Biochemist: The target is a DUF6759 domain-containing protein from Weeksellaceae, possibly just one domain of it: MNKLWSITALVITMTSCAVQEDKTPIAERAEAYEFGQLMIQDSINKLDTAAESLDLLLNGSPLDNHVSLLINNNSKCNIIVRFAGDTTYNVPVRRKFRNFVVLEKGNYTVTSNLCSTRYAVRKTLMDSSTLTLSESE

The starting design is a 77-residue minibinder: NIAKKIIIASSADKFSKFVEKFRAGKAKPLSAERLQQIKLVFMTALENVDDDDEADDEALMELAEAVFKAFVAAVTQ

Predicted complex (target, then binder):
């Protein structure tokens, strides 16, 4: 009955927000900058994180509150894998390479800009495991 | 860069064999998949700091020992 009202309002809003045509290149540069900053942060405590990850892989139990996650980036692009749950993690992974992270157990929405494709899934992380991101299907 | 890749792979093999021996004294067997994950985490830690041409062979060996020592510290009760 009143759906036409809502559509009209949206159209007006869209026409008033014309911004520079370079939004996509600006957003890509912002993410590339963030990737670089995350790589720096990732390197600072990597020895301690590696030790914790190896301990979880070797001795992990149902009583642990954390898991180790190995992430394979099987794409041509540097990516940021974002875990949004009770706690948030942003994990940089170089193109055609891998990384690891120690996460709290829980339910996450996992997202990444995987080259030209948006990756988005729900994951329950309760055991140490491997996540592989690929461009194909 | 080839010499560095050989050092990283050699260090990961030695670590993997140490982990197998360490687990041989425990009741729970370690799956081949878990051993591969452990090896890959160790390799990734070494490769993560090998981003400059200033990381020479001695620095990589020192880092491998540091990762090993940090692991031993983490697993001691």
């Amino acid at each position: 009955m009143n759906k036409l009202w809502s559509i009209t309002a949206l159209v007006i809003t869209m026409t008033s927000c014309a911004v520079q045509e370079d939004k996509t290149p600006i957003a890509e540069r912002a993410e590339a900058y963030e990737f670089g900053q995350l790589m720096i942060q990732d390197s600072i405590n990597k020895l301690d994180t590696a030790a914790e990850s190896l301990d979880l892989l070797l001795n992990g139990s149902p009583l642990d509150n954390h898991v180790s996650l190995l992430i394979n980036n099987n794409s041509k692009c540097n990516i940021i894998v974002r875990f949004a749950g009770d706690t948030t993690y942003n994990v940089p992974v170089r193109r055609k390479f891998r990384n690891f992270v120690v996460l709290e157990k829980g339910n996450y929405t996992v997202t990444s800009n995987l080259c030209s494709t948006r990756y988005a899934v729900r994951k329950t992380l309760m055991d140490s495991s491997t996540l592989t991101l690929s461009e194909s299907e | 860069n080839i010499a560095k890749k050989i050092i990283i792979a050699s260090s990961a093999d030695k670590f993997s064999k140490f982990v197998e021996k360490f687990r041989a004294g425990k009741a729970k067997p370690l799956s081949a998949e878990r051993l591969q994950q452990i090896k890959l985490v160790f390799m990734t830690a070494l490769e993560n700091v090998d981003d400059d041409d200033e990381a020479d062979d001695e620095a990589l060996m020192e880092l491998a020992e540091a990762v090993f020592k940090a692991f031993v510290a983490a697993v001691t009760q």

Where does it sit?

Structural biologist: Against a helical stretch of the target bearing L47, L54, L57 and L58, and neighbouring strands bearing L70, F97, R98 and F100. The binder's second helix spans both, with its first and third alongside. All structures and binding effects here come from computation, not measurement.

Biochemist: Is predicted binding gained or reduced with the binder mutation D51E?

Structural biologist: Neither; it's essentially unchanged. This loop residue only grazes target R94, and the longer glutamate also brushes F97. Such glancing contacts probably contribute little, and the starting design remains the baseline.

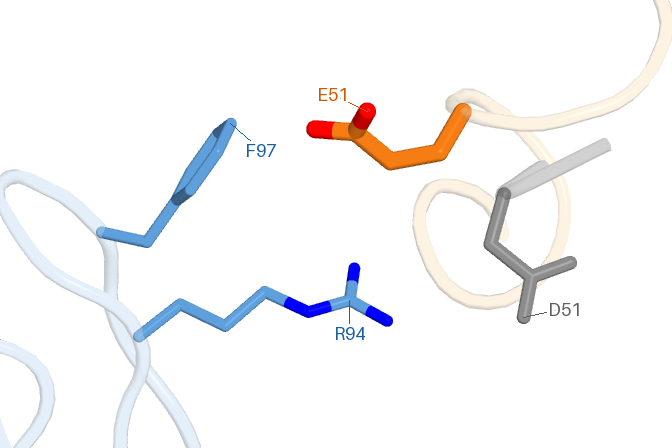
D51E near target R94 and F97, with the old side chain gray, the new one orange and target residues blue. Throughout, dashed lines are the polar contacts of just the one model drawn; the description keeps to bonds found in a majority of the models.

Biochemist: With K28V+A74M, is binding tightened or loosened?

Structural biologist: Seemingly neither, in the prediction. The loop mutation K28V gives up a faint touch on target G60. In helix 3, methionine extends alanine's contact with target A51 to E52 and D55, acidic partners that offer a greasy side chain little. Neither mutation is kept.

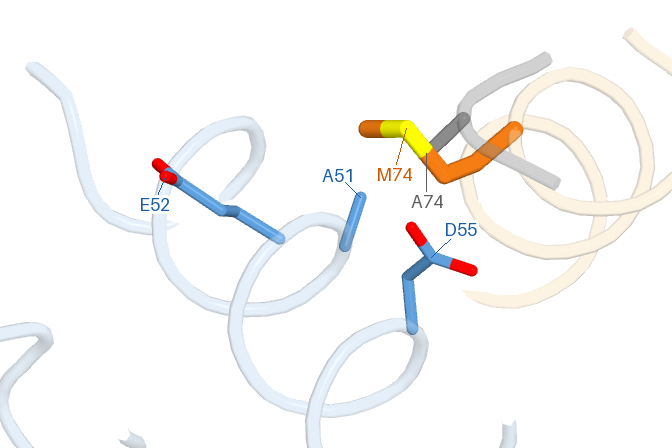
A74M with target A51, E52 and D55.

Biochemist: Evaluate I38K: better binder, worse binder, or equivalent?

Structural biologist: A worse binder, as modelled. In helix 2, I38 nestles among target L54, L57 and L58. Lysine still meets them and hydrogen-bonds to the L57 backbone, but the pose shifts, and binder F22, R23 and L30 leave target L58. A charge among leucines is probably costly.

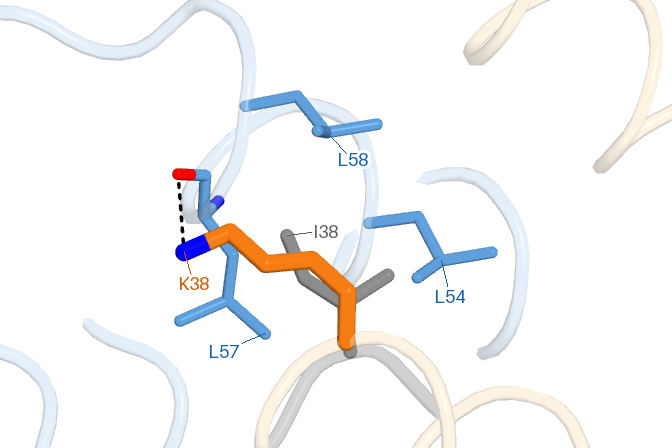
I38K among target L54, L57 and L58.

Biochemist: Does V41N+D51I gain or reduce predicted binding?

Structural biologist: It reduces it greatly. V41, in helix 2, lay between target L54, L57 and F100, while D51 was peripheral. The variant has no reliable placement, so there are no new contacts to read. Asparagine may suit that hydrophobic spot poorly, but D51I could also be responsible.

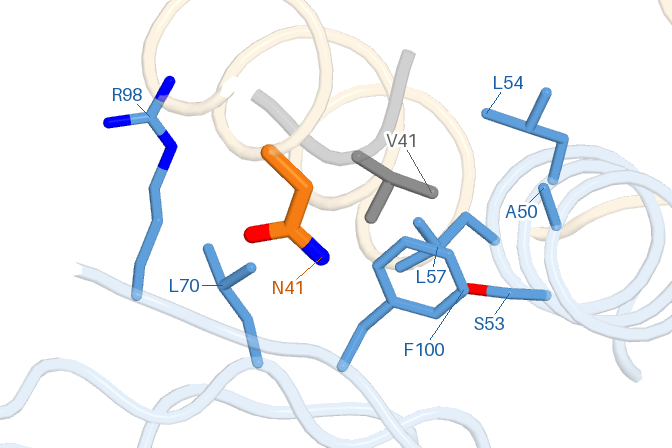
V41N laid onto the earlier design's pose, near target L54, L57 and F100.

Biochemist: With F15N+L30M, is the grip tightened or loosened?

Structural biologist: Much loosened, by the look of the model. F15 in helix 1 rested on target L54, whereas asparagine only skims L58 and N59. Loop residue 30 still meets target L58, but the pose moves and binder F71 loses L54. Thinner hydrophobic cover is a plausible cause, though neither mutation is isolated.

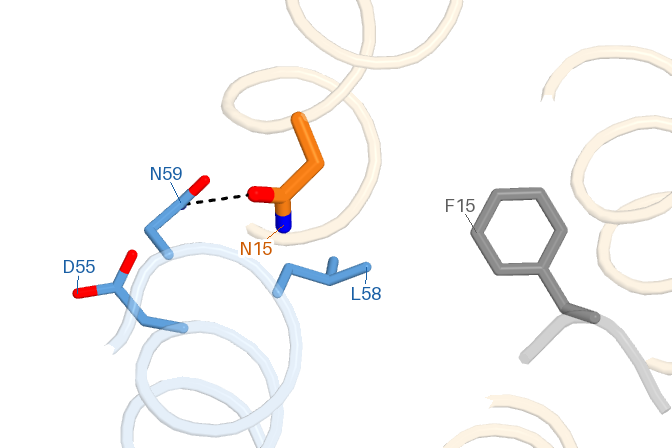
F15N near target D55, L58 and N59, with the old binder laid onto the new pose.

Biochemist: Evaluate Q37E+T44S: better, worse or equivalent?

Structural biologist: A far better predicted binder, and the new baseline. Both lie in helix 2. Q37 leaned on target L57 and hydrogen-bonded to T130; glutamate merely brushes them. S44 keeps threonine's contacts with target R98 and F100, its hydrogen bond going to the R98 backbone.

Helix 1 also changes partners: I6 and I7 gain target L47 and K14 gains A51, while F15, F22 and R23 lose leucine contacts. That rearrangement may explain the gain, but neither mutation can be credited alone.

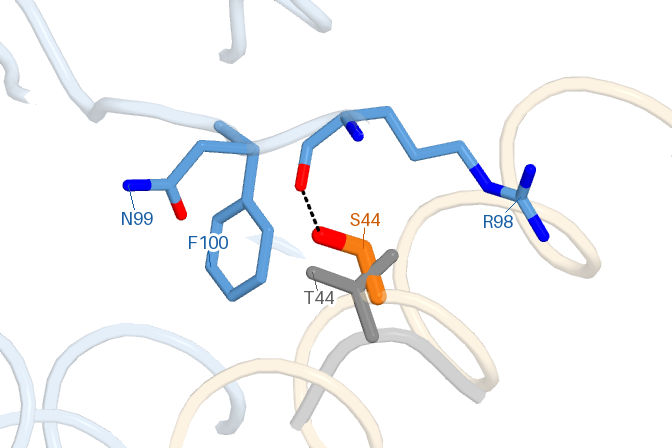
T44S with target R98, N99 and F100.

Biochemist: On that baseline, is binding gained or reduced with L40D?

Structural biologist: Neither; the prediction holds about level. L40 in helix 2 lies against target L70 and R98. Aspartate keeps both and forms a salt bridge with R98, perhaps offsetting the loss of hydrophobic surface. Leucine stays.

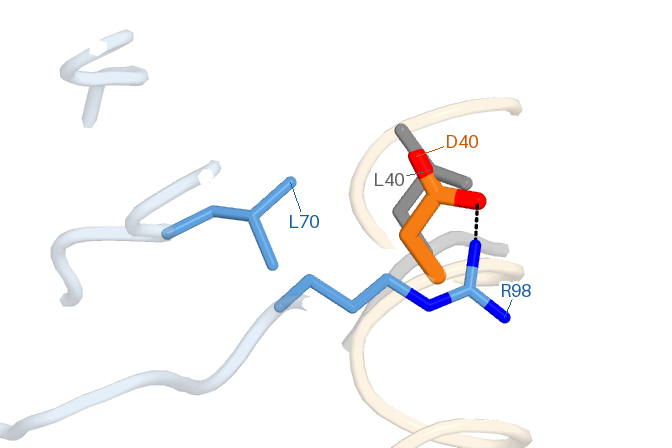
L40D beside target L70 and R98.

Biochemist: With V41Q, is binding tightened or loosened?

Structural biologist: Seemingly neither, as computed, so valine stays. Glutamine retains contact with target L54, L57 and F100, adds S53 and hydrogen-bonds to the A50 backbone. A polar residue can therefore fit here, perhaps when it is long enough to find a partner, as asparagine may not have been.

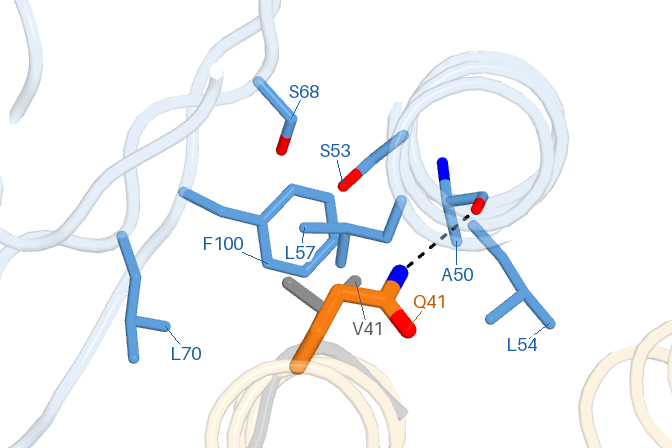
V41Q with target A50, S53, L54, L57 and F100.

Biochemist: Evaluate F18I+E47Q: better, worse or equivalent?

Structural biologist: A far worse binder, by prediction. F18 in helix 1 covered target L58; isoleucine lies instead against A51 and D55. Binder K14 swaps its salt bridge from target D55 to D48, and I6 loses target L47. In helix 2, Q47 keeps target F97 but loses glutamate's salt bridge to R98 and a backbone hydrogen bond to R94. Either mutation could be costly.

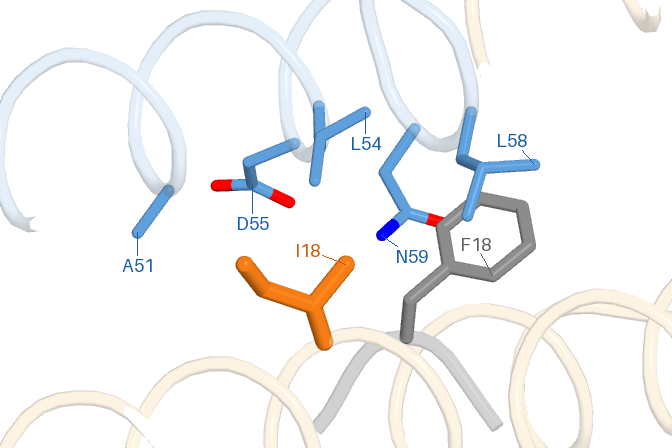
F18I near target A51, D55 and L58, with the old binder laid onto the new pose.

Biochemist: Is predicted binding gained or reduced with F18I+L30M?

Structural biologist: Sharply reduced. M30 makes firmer contact with target L58 than leucine did, but I18 again leaves L58, and K14 and I6 change as before. That repetition points to the loss of the aromatic ring, although F18I never appears alone and L30M also featured in an earlier setback.

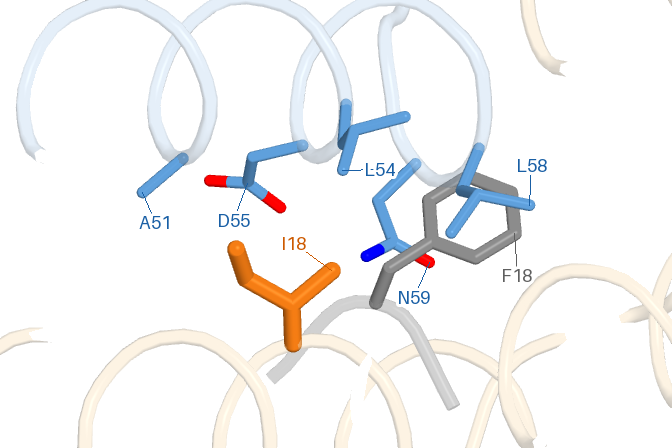
F18I with target A51, L54, D55, L58 and N59, the old binder laid onto the new pose.

Biochemist: With R34W, is the hold tightened or loosened?

Structural biologist: Greatly loosened, by the look of the prediction. R34 in helix 2 lies along target L57 and hydrogen-bonds to its backbone. Tryptophan loses that bond and, in a different pose, meets target S53, L57, S68, L69, L70 and F100. The extra contact apparently cannot replace an anchor that helps position the binder.

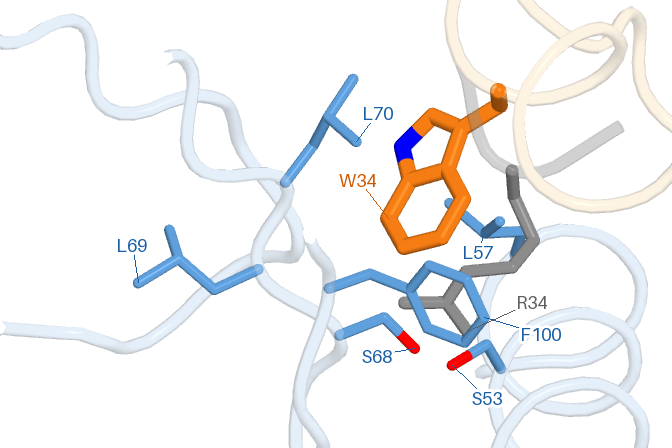
R34W with target S53, L57, S68, L69, L70 and F100, the old binder laid onto the new pose.

Biochemist: Evaluate F15Y+R34M: better, worse or equivalent?

Structural biologist: Far worse as a predicted binder, with no trustworthy pose. F15 only lightly touched target L54 and L58 in the baseline. Methionine's side chain cannot donate R34's hydrogen bond to target L57, which fits the tryptophan result, though the tyrosine may contribute.

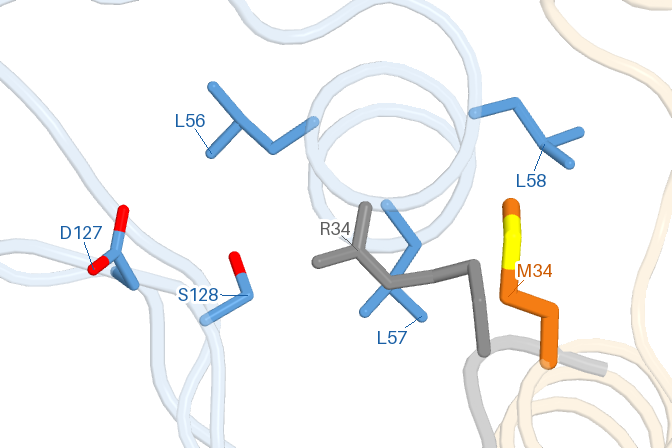
R34M near target L56, L57, L58, D127 and S128.

Biochemist: Is binding gained or reduced with I6K?

Structural biologist: Gained, the prediction says, and this becomes the baseline. Early in helix 1, lysine lies against target L47 just as isoleucine did, presumably through its hydrocarbon stem. Binder S44 meanwhile loses its hydrogen bond to target R98 and its contact with F100. The contacts don't explain the improvement.

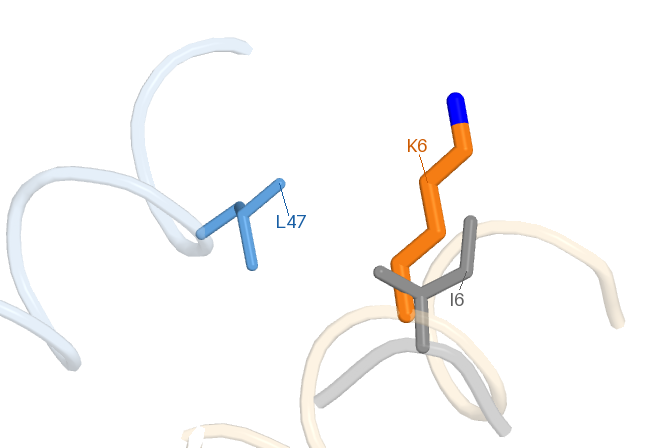
I6K beside target L47.

Biochemist: With N48R, is binding tightened or loosened?

Structural biologist: Considerably loosened, going by the model. N48 in helix 2 hydrogen-bonds to the backbone of target R98. Arginine loses that bond and lies against target K46, a like charge. The pose shifts, taking binder K6 and I7 off target L47 while F22 and R23 return to L58. The short, neutral amide seems better suited to this basic neighbourhood.

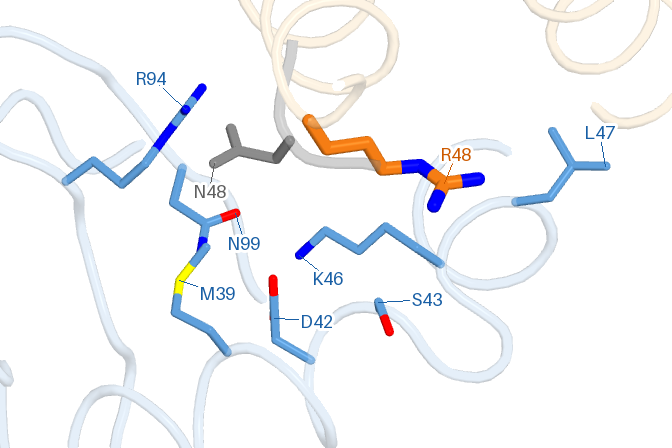
N48R near target S43, K46, L47, R94 and N99.

Biochemist: Evaluate L30F+I38F: better, worse or equivalent?

Structural biologist: A far worse binder, as computed. F30 settles against target L58, which leucine only grazed, and F38 keeps isoleucine's contacts with L57 and L58. Binder V41, however, loses target L54. The rings may crowd the leucine patch, but their effects can't be separated.

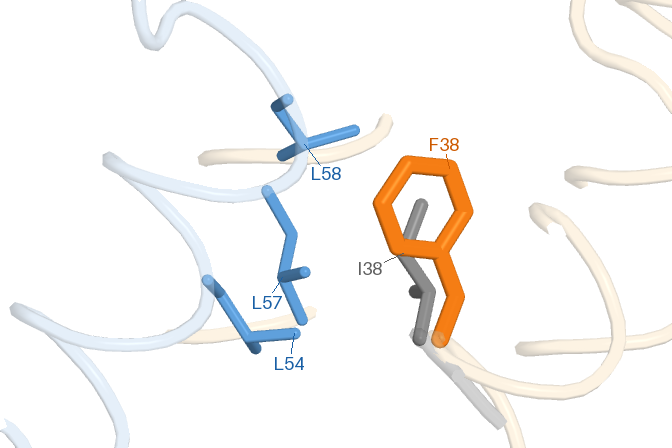
I38F with target L54, L57 and L58.

Biochemist: With K6 now in place, does L40D gain or reduce predicted binding?

Structural biologist: Neither; it's again about unchanged, and leucine is retained. Aspartate keeps contact with target L70 and turns the R98 contact into a salt bridge. This position seems to accept either hydrophobic contact or charge pairing.

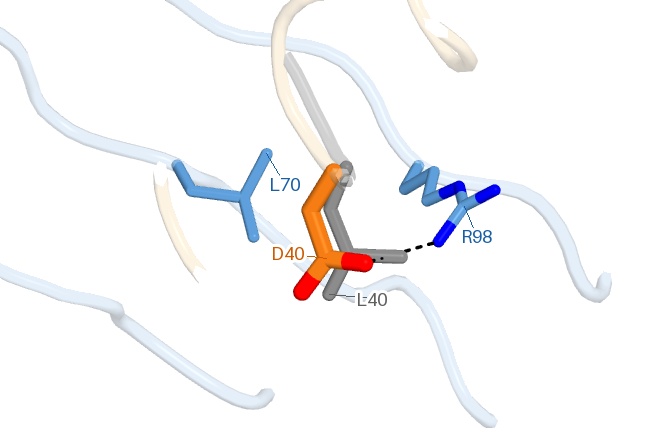
L40D with target L70 and R98.

Biochemist: With E20A, is binding tightened or loosened?

Structural biologist: Seemingly neither, in the model. This helix 1 position has no consistent target contact as glutamate or alanine, so there is probably little to lose. The baseline stands.

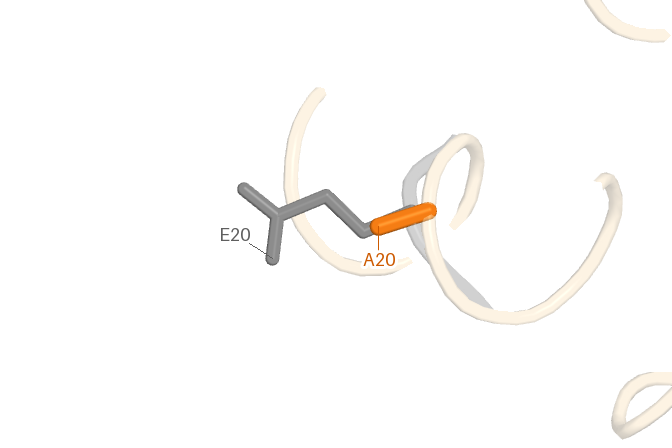
E20A, with no target residue close enough to be drawn.

Biochemist: Which design is best overall?

Structural biologist: The one carrying I6K+Q37E+T44S, predicted to bind far better than the start, with a confidently modelled interface: NIAKKKIIASSADKFSKFVEKFRAGKAKPLSAERLQEIKLVFMSALENVDDDDEADDEALMELAEAVFKAFVAAVTQ

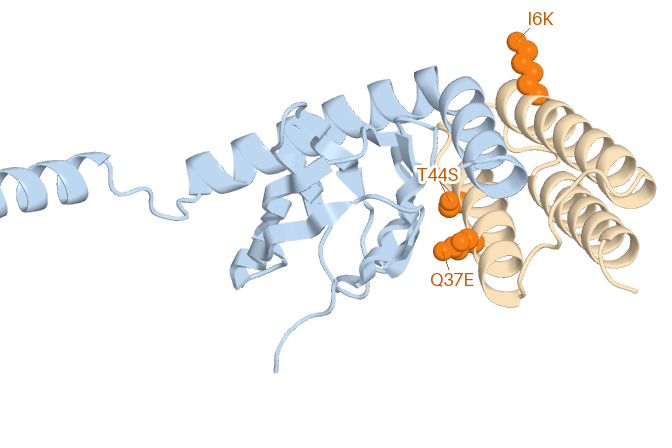
The final complex, with the target pale blue, the binder pale orange and side chains that differ from the start as orange spheres.

Biochemist: So what does this target want from a binder?

Structural biologist: The predictions favor hydrophobic cover for its L54, L57 and L58, supplied by binder F15, F18, I38, V41 and F71. Keep the ring at binder position 18 and a moderate aliphatic side chain at 38; position 41 accepts valine or glutamine. Around that patch, they favor hydrogen bonds to the target backbone, from R34 to L57 and from N48 to R98. They also favor E37 and S44 as a pair, and lysine at 6, which joins I7 against target L47. The best design retains binder K14 paired with target D55, and binder E47 against target F97.

Binder position 40 takes leucine or aspartate, and 20, 28, 51 and 74 tolerate some change. The predictions argue against lysine at 38, arginine at 48, hydrophobic replacements for R34, and phenylalanines at 30 and 38 together. Added contacts alone are a poor guide, especially when an anchoring hydrogen bond is lost or the pose is displaced.